# Minibinder design against a DUF4390 domain-containing protein

The target is a DUF4390 domain-containing protein from an Elusimicrobiota bacterium, possibly one domain of the full protein.

Target sequence: MRHSLLAVLLACAALWGAPARAEIKLDGAQWQASQGLPPARRFADVAGLSLPGGSLKARVRARVKVRNAAPAPAEGVLLRYALSARLAAVGADAEAVARAPWVVPFVVEEKRVPRIGPHQTIEASLDPTTLLRLYAARMRKAGYRILELRLQVMVEPHRGVKEEIQTLESRVNVTE

The starting binder is a helical miniprotein of 77 residues: MTEEELKLKLIKKAAKKQLDIADEADDDDDDDDDDDDDDRRRRREKRLDWMTKFLWYIVKKDNYDLSQFEILMKIFG

Folding the sequences together gives this model.
Amino acid sequence: MRHSLLAVLLACAALWGAPARAEIKLDGAQWQASQGLPPARRFADVAGLSLPGGSLKARVRARVKVRNAAPAPAEGVLLRYALSARLAAVGADAEAVARAPWVVPFVVEEKRVPRIGPHQTIEASLDPTTLLRLYAARMRKAGYRILELRLQVMVEPHRGVKEEIQTLESRVNVTE
Amino acid sequence: MTEEELKLKLIKKAAKKQLDIADEADDDDDDDDDDDDDDRRRRREKRLDWMTKFLWYIVKKDNYDLSQFEILMKIFG
């Protein structure tokens, strides 16, 4: 049993050709929003985002933990991320809200991560504020409100290499 | 055309629209005097390509249907 499982795991790694790429791990994400007034804008961890009337006043980011599990430094690490939402028509009843599906992602961006030393974990900031603010206003104008956001993050350490993709999904509720 | 071919066309349209909207929202006017037009076009095409591939990966993984594309197109409007 254990030798068969190990052989399957080794075969999967061989099929994906990713000994160095398999060493980058996405350990989690924490949503944050800016608080306070100028000149000292500070980010704080949040369990939900506030968009009254579809208007995003704060800056928003997701802090993603990126770990190099290898004994060698990792360079050229590129995070790609997509933001999607569950939308409901303004005034929708509780059943429609509960059944609202995810829309196709409306923000797709990339973030270059600096060199990560052996066994080091760094935090990458994914800040979709400008595009989220714009799309939230468009959604409200089209008669929708955002119920929930979903961030999907993917690691592609080297261009053109199609090895095992490390992904992370993180959700945050939205109130109007 | 097949449903998958239609989804891929919509993804390409969405990626192009997203990039157009992002360029429109960019207040930082990076002057193109330092870049030639061919280099800028190449960077844009490279970005569209990976956006399309990433969106397609998500659409297949999460089993999106065509109605979810229609909502997005309405929002892009």

The target's site includes a loop from Pro101 to Pro105, the strand that continues to Glu110, neighboring strands bearing Arg80, Arg150 and Met154, and a helix spanning Thr130 to Ala142. Below, residues numbered 80 or higher are the target's, and lower numbers are the binder's. All structures are predicted, and every binding outcome is computed from them rather than measured. Each design is made from, and compared with, the template, meaning the best design so far.

Design 1. With Y64V and K74R, computed binding goes down. Tyr64, in a binder loop, lies against the target's Trp102, Val103 and Val104 and hydrogen-bonds to Arg150 and the Val103 backbone. Valine only grazes Val104. In helix 3, Arg74 hydrogen-bonds to Tyr144, where lysine rested, but this apparently cannot offset the lost ring.

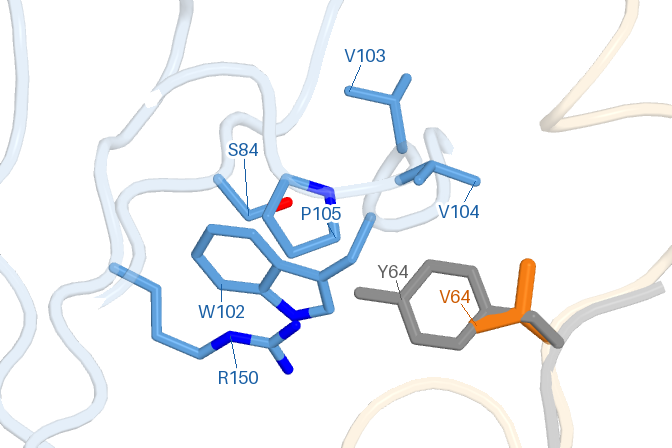
Y64V near Trp102, Val103, Val104 and Arg150, with the old side chain gray, the new one orange and target residues blue. Each close-up shows one of several predicted models, with close polar atoms joined by dashes; only those that persist from model to model count as bonds in the text.

Design 2. A22F with K74Y is predicted to bind far worse. In helix 1, Phe22 keeps alanine's contact with Leu131 and also reaches Glu109, while Tyr74 leaves Tyr144 for Ala142. Binder Ile21 loses Tyr135, suggesting that the added bulk disturbs the fit against the target helix.

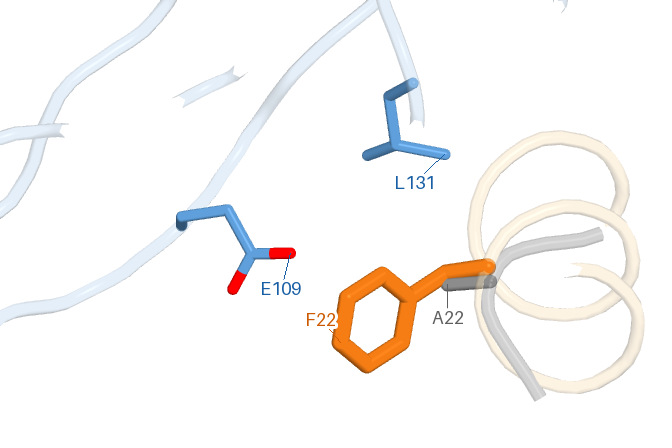
A22F beside target Glu109 and Leu131.

Design 3. F54N and Y64R are predicted to be severely damaging. The template's Phe54, in helix 2, covers Arg80, Tyr81, Ala82, Val108 and Met154 on the target's strands. The variant cannot be placed reliably, so its contacts are unknown. Exchanging both aromatic rings for polar groups plausibly removes too much nonpolar surface.

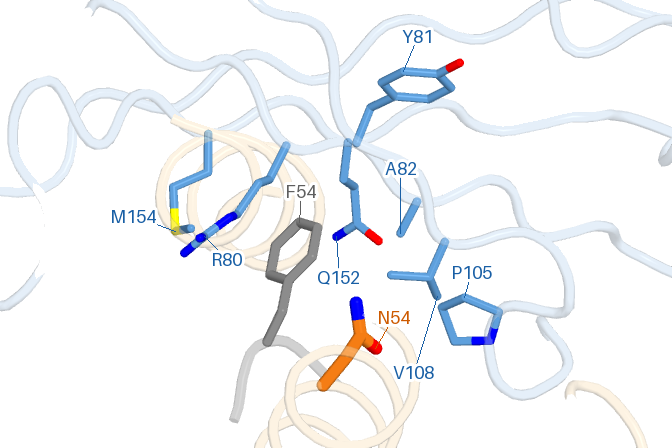
F54N laid onto the earlier design's pose, near Arg80, Tyr81, Ala82, Val108 and Met154.

Design 4. The combination of A22G and L55Y is predicted to bind worse. Gly22 gives up Leu131. Tyr55, in helix 2, retains leucine's contacts with Pro105 and Val108 and adds a hydrogen bond to the Pro105 backbone. Glycine's weak helix preference or tyrosine's bulk may outweigh that bond.

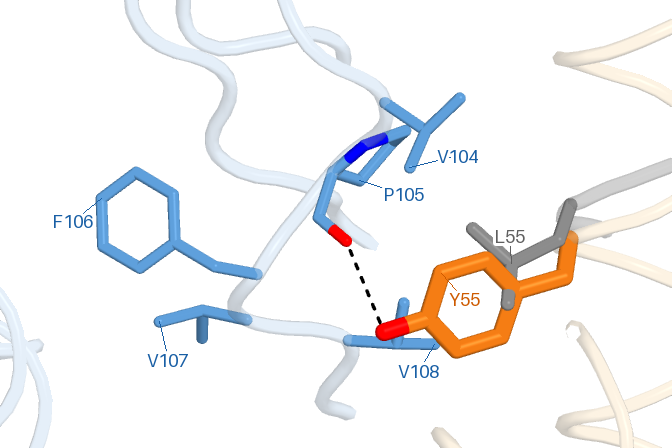
L55Y beside target Pro105 and Val108.

Design 5. Computed binding goes down sharply with F54Q and Y64I. Gln54 still meets Arg80 and Val108 but no longer Tyr81, Ala82 or Met154. Ile64 retains only Val104 and cannot make tyrosine's hydrogen bonds. Both patches probably need broader coverage than these side chains offer.

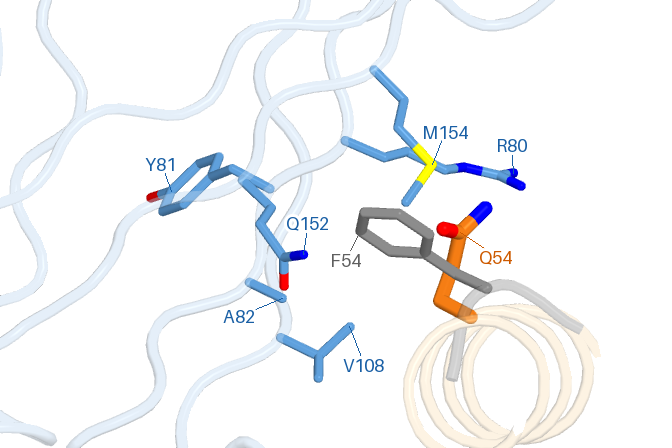
F54Q among target Arg80, Tyr81, Ala82, Val108 and Met154.

Design 6. K61S and Y64N yield a binder predicted to bind much worse. Position 61, in helix 2, has no lasting target contact as either residue. Asn64 touches Val104 and bonds to the Trp102 backbone, but loses Val103 and Arg150. Position 64 is the likelier cause, although the pair is not separated.

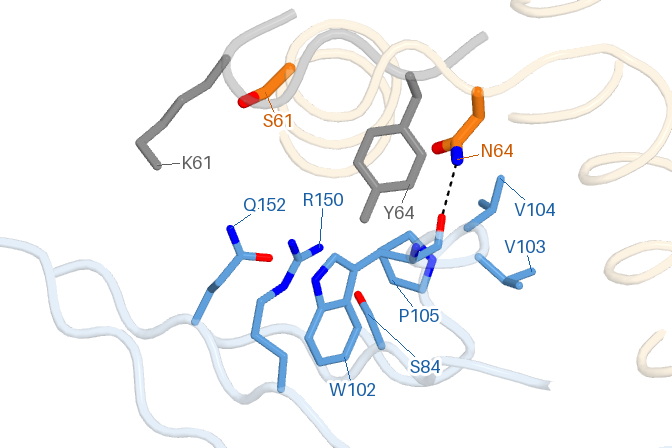
Y64N and K61S near target Trp102, Val103, Val104 and Arg150.

Design 7. A25P plus L55A is predicted to be damaging. Ala25, in helix 1, only brushes Thr130 and Leu134, and proline loses even that. Ala55 gives up Pro105 and hardly reaches Val108. A proline-strained helix and a gap where leucine sat could both contribute.

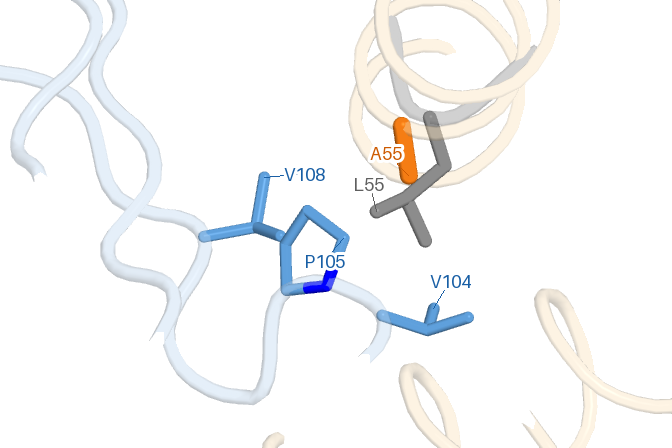
L55A near target Pro105 and Val108.

Design 8. With Q18V and Y64G, the design is predicted to bind far worse. Gln18, in helix 1, touches Phe106 and hydrogen-bonds to the Pro105 backbone. Valine contacts Phe106 and Val107 but cannot form that bond. Gly64 has no side chain and drops out of the interface, so both positions lose polar anchoring.

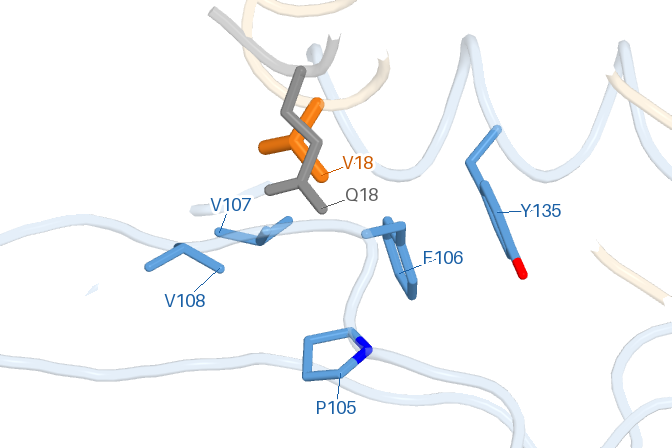
Q18V beside target Pro105, Phe106 and Val107.

Design 9. L72E and K74R send computed binding down. Leu72, in helix 3, sits against Val104 and Phe106, whereas glutamate keeps only Val104. Arg74 again bonds to Tyr144. A charge on this nonpolar patch is probably costly, though arginine may share the responsibility.

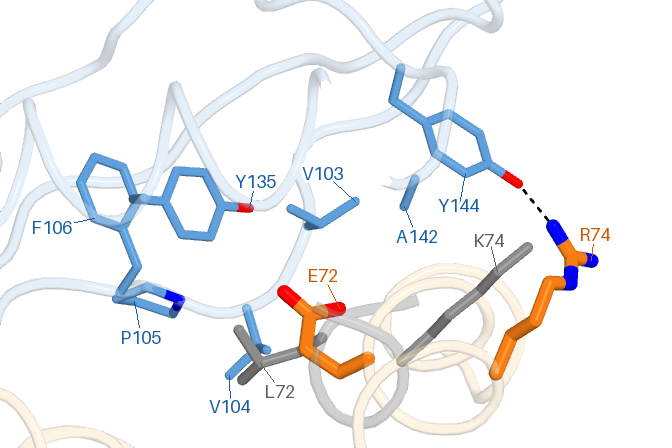
L72E and K74R near target Val104, Phe106 and Tyr144.

Design 10. The predicted effect of F69Y and K74W is strongly damaging. Tyr69, in helix 3, touches Val104 just as phenylalanine does. Trp74 leaves Tyr144 for Met139 and Ala142, and binder Ile21 again loses Tyr135. As in design 2, a large ring at 74 may fit poorly by the target helix.

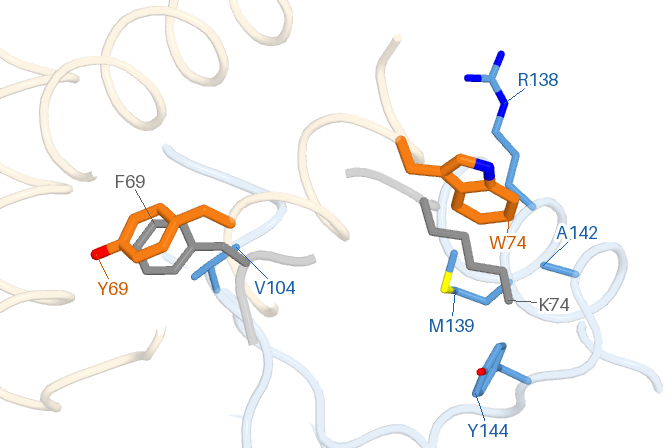
K74W and F69Y near target Val104, Met139, Ala142 and Tyr144.

Design 11. D26L with D39E is predicted to be advantageous. Asp26, in helix 1, has no persistent target contact, while leucine reaches Thr130. Position 39, in helix 2, stays out of the interface. Elsewhere, binder Arg47 gains a salt bridge to Glu110 and Ile71 meets Tyr144. Added nonpolar contact may help, as may glutamate's greater helix preference. Both substitutions enter the template.

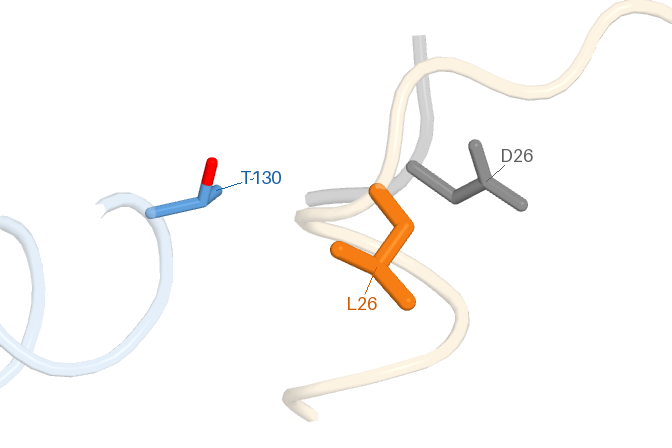
D26L beside target Thr130.

Design 12. Computed binding goes far down with R47A and Y64N. No reliable binding orientation emerges for this variant. Alanine cannot make the salt bridges that Arg47, in helix 2, forms with Glu109 and Glu110, and asparagine lacks Tyr64's ring. Since Y64N also accompanies a large drop in design 6, the cost of R47A remains unclear.

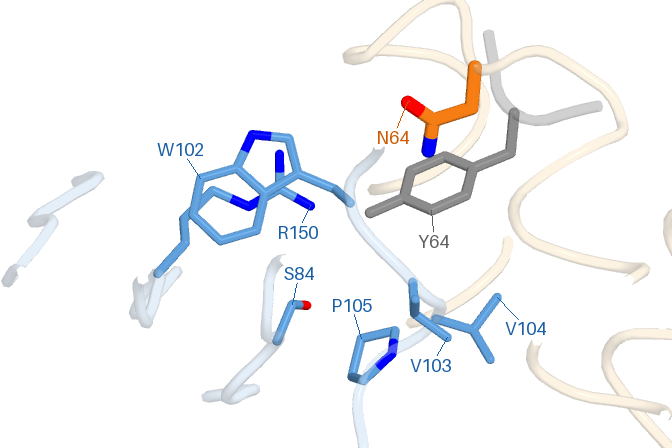
Y64N near target Trp102, Val103, Val104 and Arg150.

Design 13. L55R and Y64F together are predicted to bind much worse. Arg55 keeps Val108 and bonds to the backbone of Pro105 and Phe106, while binder Gln18 shifts away from those two residues. Phe64 preserves the ring contacts but loses the bonds to Val103 and Arg150. Either the missing hydroxyl or the charge at 55 could be responsible.

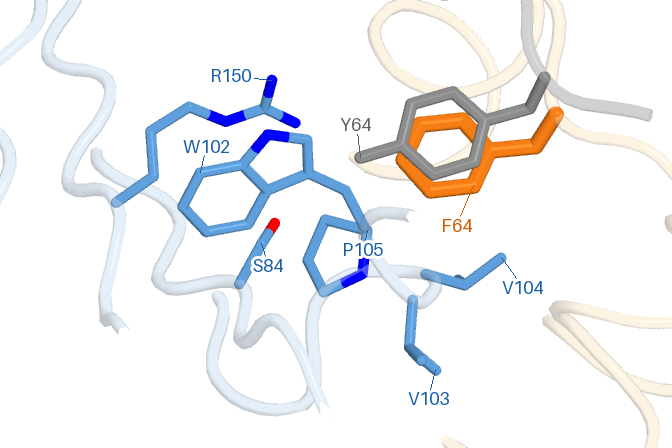
Y64F beside target Trp102, Val103, Val104 and Arg150.

Design 14. With F69Y and F76L, computed binding goes up. Tyr69 still touches Val104. Leu76, in helix 3, keeps phenylalanine's contact with Tyr135 and its backbone bond to Arg138, so local contacts do not explain the gain. The fit shifts elsewhere: binder Val59 meets Val104, Leu72 meets Pro105 and Lys74 bonds to the Ala142 backbone, while Tyr64 loses its bond to Val103. Both substitutions are carried forward. F69Y thus appears in a gain and a loss, which points toward K74W as the problem in design 10.

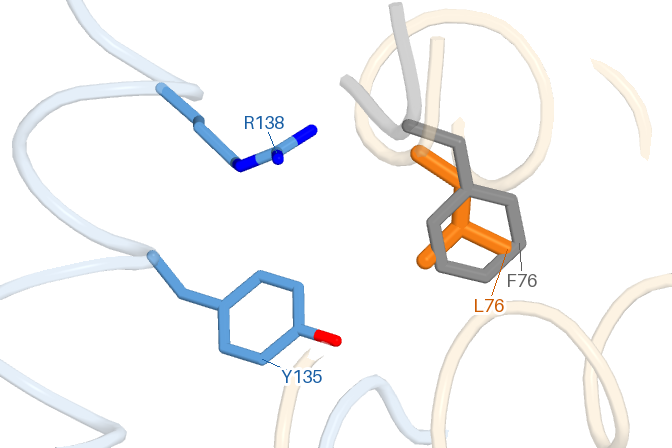
F76L beside target Tyr135 and Arg138.

Design 15. Q68G and I75L, both in helix 3, are predicted to be tolerated, with binding about the same. Gly68 loses glutamine's contacts with Pro101 and Trp102 but retains the backbone-to-backbone bond with Val104. Leu75 keeps Met139 and its backbone bond to Arg138, trading contact with Tyr135 for Arg138. The surviving backbone bonds may account for the tolerance. The template stays unchanged.

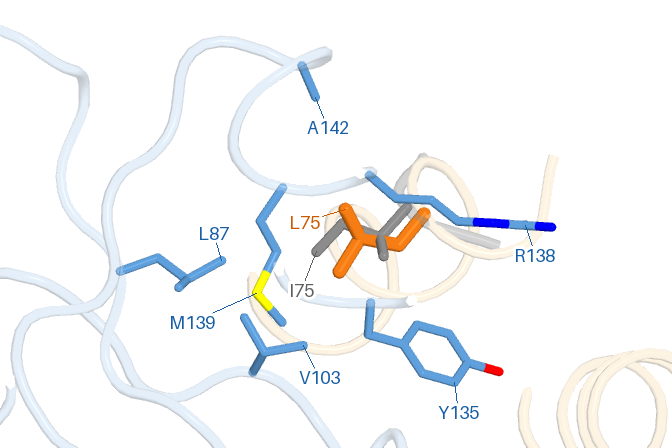
I75L near target Tyr135, Arg138 and Met139.

Design 16. Computed binding holds roughly level with R47K and I75L. Lys47 keeps the salt bridge to Glu109 but not Glu110, and Leu75 again retains Met139 and the bond to Arg138. Preserving charge at 47 and nonpolar character at 75 appears sufficient. Neither substitution is adopted.

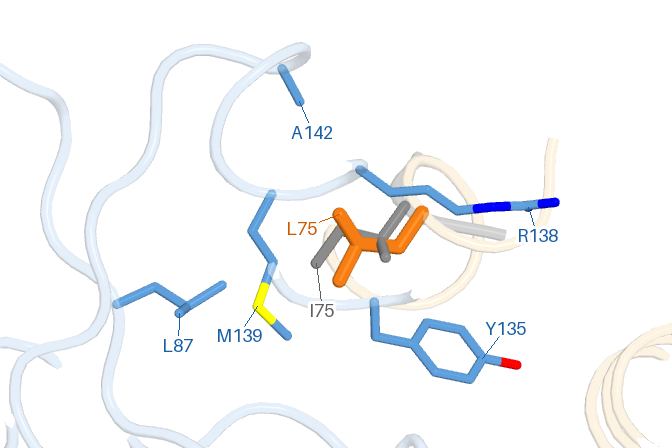
I75L near target Tyr135, Arg138 and Met139.

Design 17. I21F with L76M is predicted to be damaging. Phe21, in helix 1, adds Leu131 to isoleucine's contacts with Leu134, Tyr135 and Arg138. Met76 reproduces leucine's contacts. These do not explain the decline, though Leu72 losing Pro105 and Lys74 losing packing against Ala142 suggest that helix 3 sits less well.

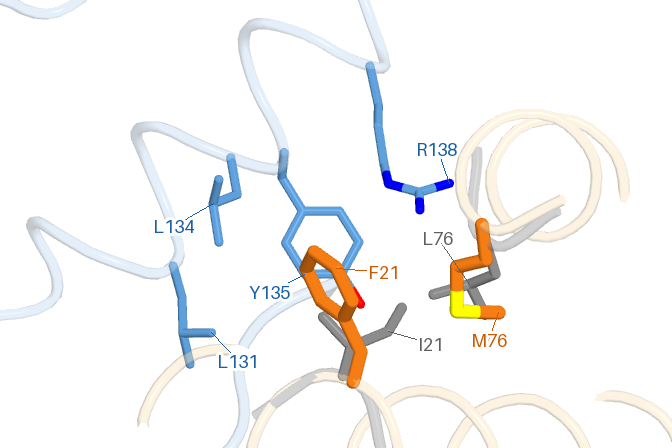
I21F and L76M beside target Leu131, Leu134, Tyr135 and Arg138.

Design 18. I11V and Q18D are predicted to bind worse. In helix 1, valine loses Ile11's faint contact with Val104. Asp18 exchanges Pro105 and Phe106 for hydrogen bonds to Tyr135 and the backbone of Val107 and Val108. These may not repay the cost of burying a charge, and binder Ile21 also loses Leu134.

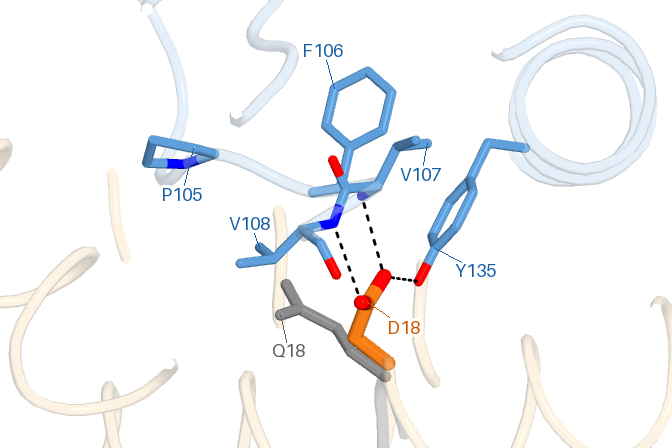
Q18D near target Pro105, Phe106, Val107, Val108 and Tyr135.

The best overall is design 14, carrying D26L, D39E, F69Y and F76L. Its interface is modelled with confidence, and it is predicted to bind far better than the starting binder.

Final sequence: MTEEELKLKLIKKAAKKQLDIADEALDDDDDDDDDDDDERRRRREKRLDWMTKFLWYIVKKDNYDLSQYEILMKILG

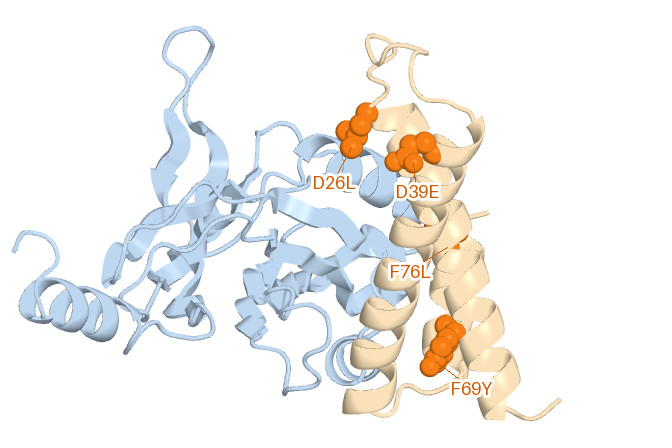
The final complex, with the target pale blue, the binder pale orange and side chains that differ from the start as orange spheres.

The predictions favor a largely nonpolar interface held by well-placed polar groups, although paired substitutions leave individual contributions uncertain. The most consistent preference is for binder Tyr64, with its ring against Trp102 to Val104 and its hydrogen bond to Arg150. Every design replacing it fares worse. The target's strands and loop also appear to want aromatic Phe54, medium-sized aliphatic Leu55 and Leu72, neutral polar Gln18, and a positive charge at 47 facing Glu109.

Along the target helix, the predictions favor small Ala22, aliphatic side chains at 21, 26, 75 and 76, and Lys74. There is some latitude at 68, and between isoleucine and leucine at 75. Changes to avoid are shrinking or polarizing the rings at 54 and 64, placing charges at 18, 55 or 72, adding large rings at 21, 22, 55 or 74, and putting glycine at 22 or proline at 25.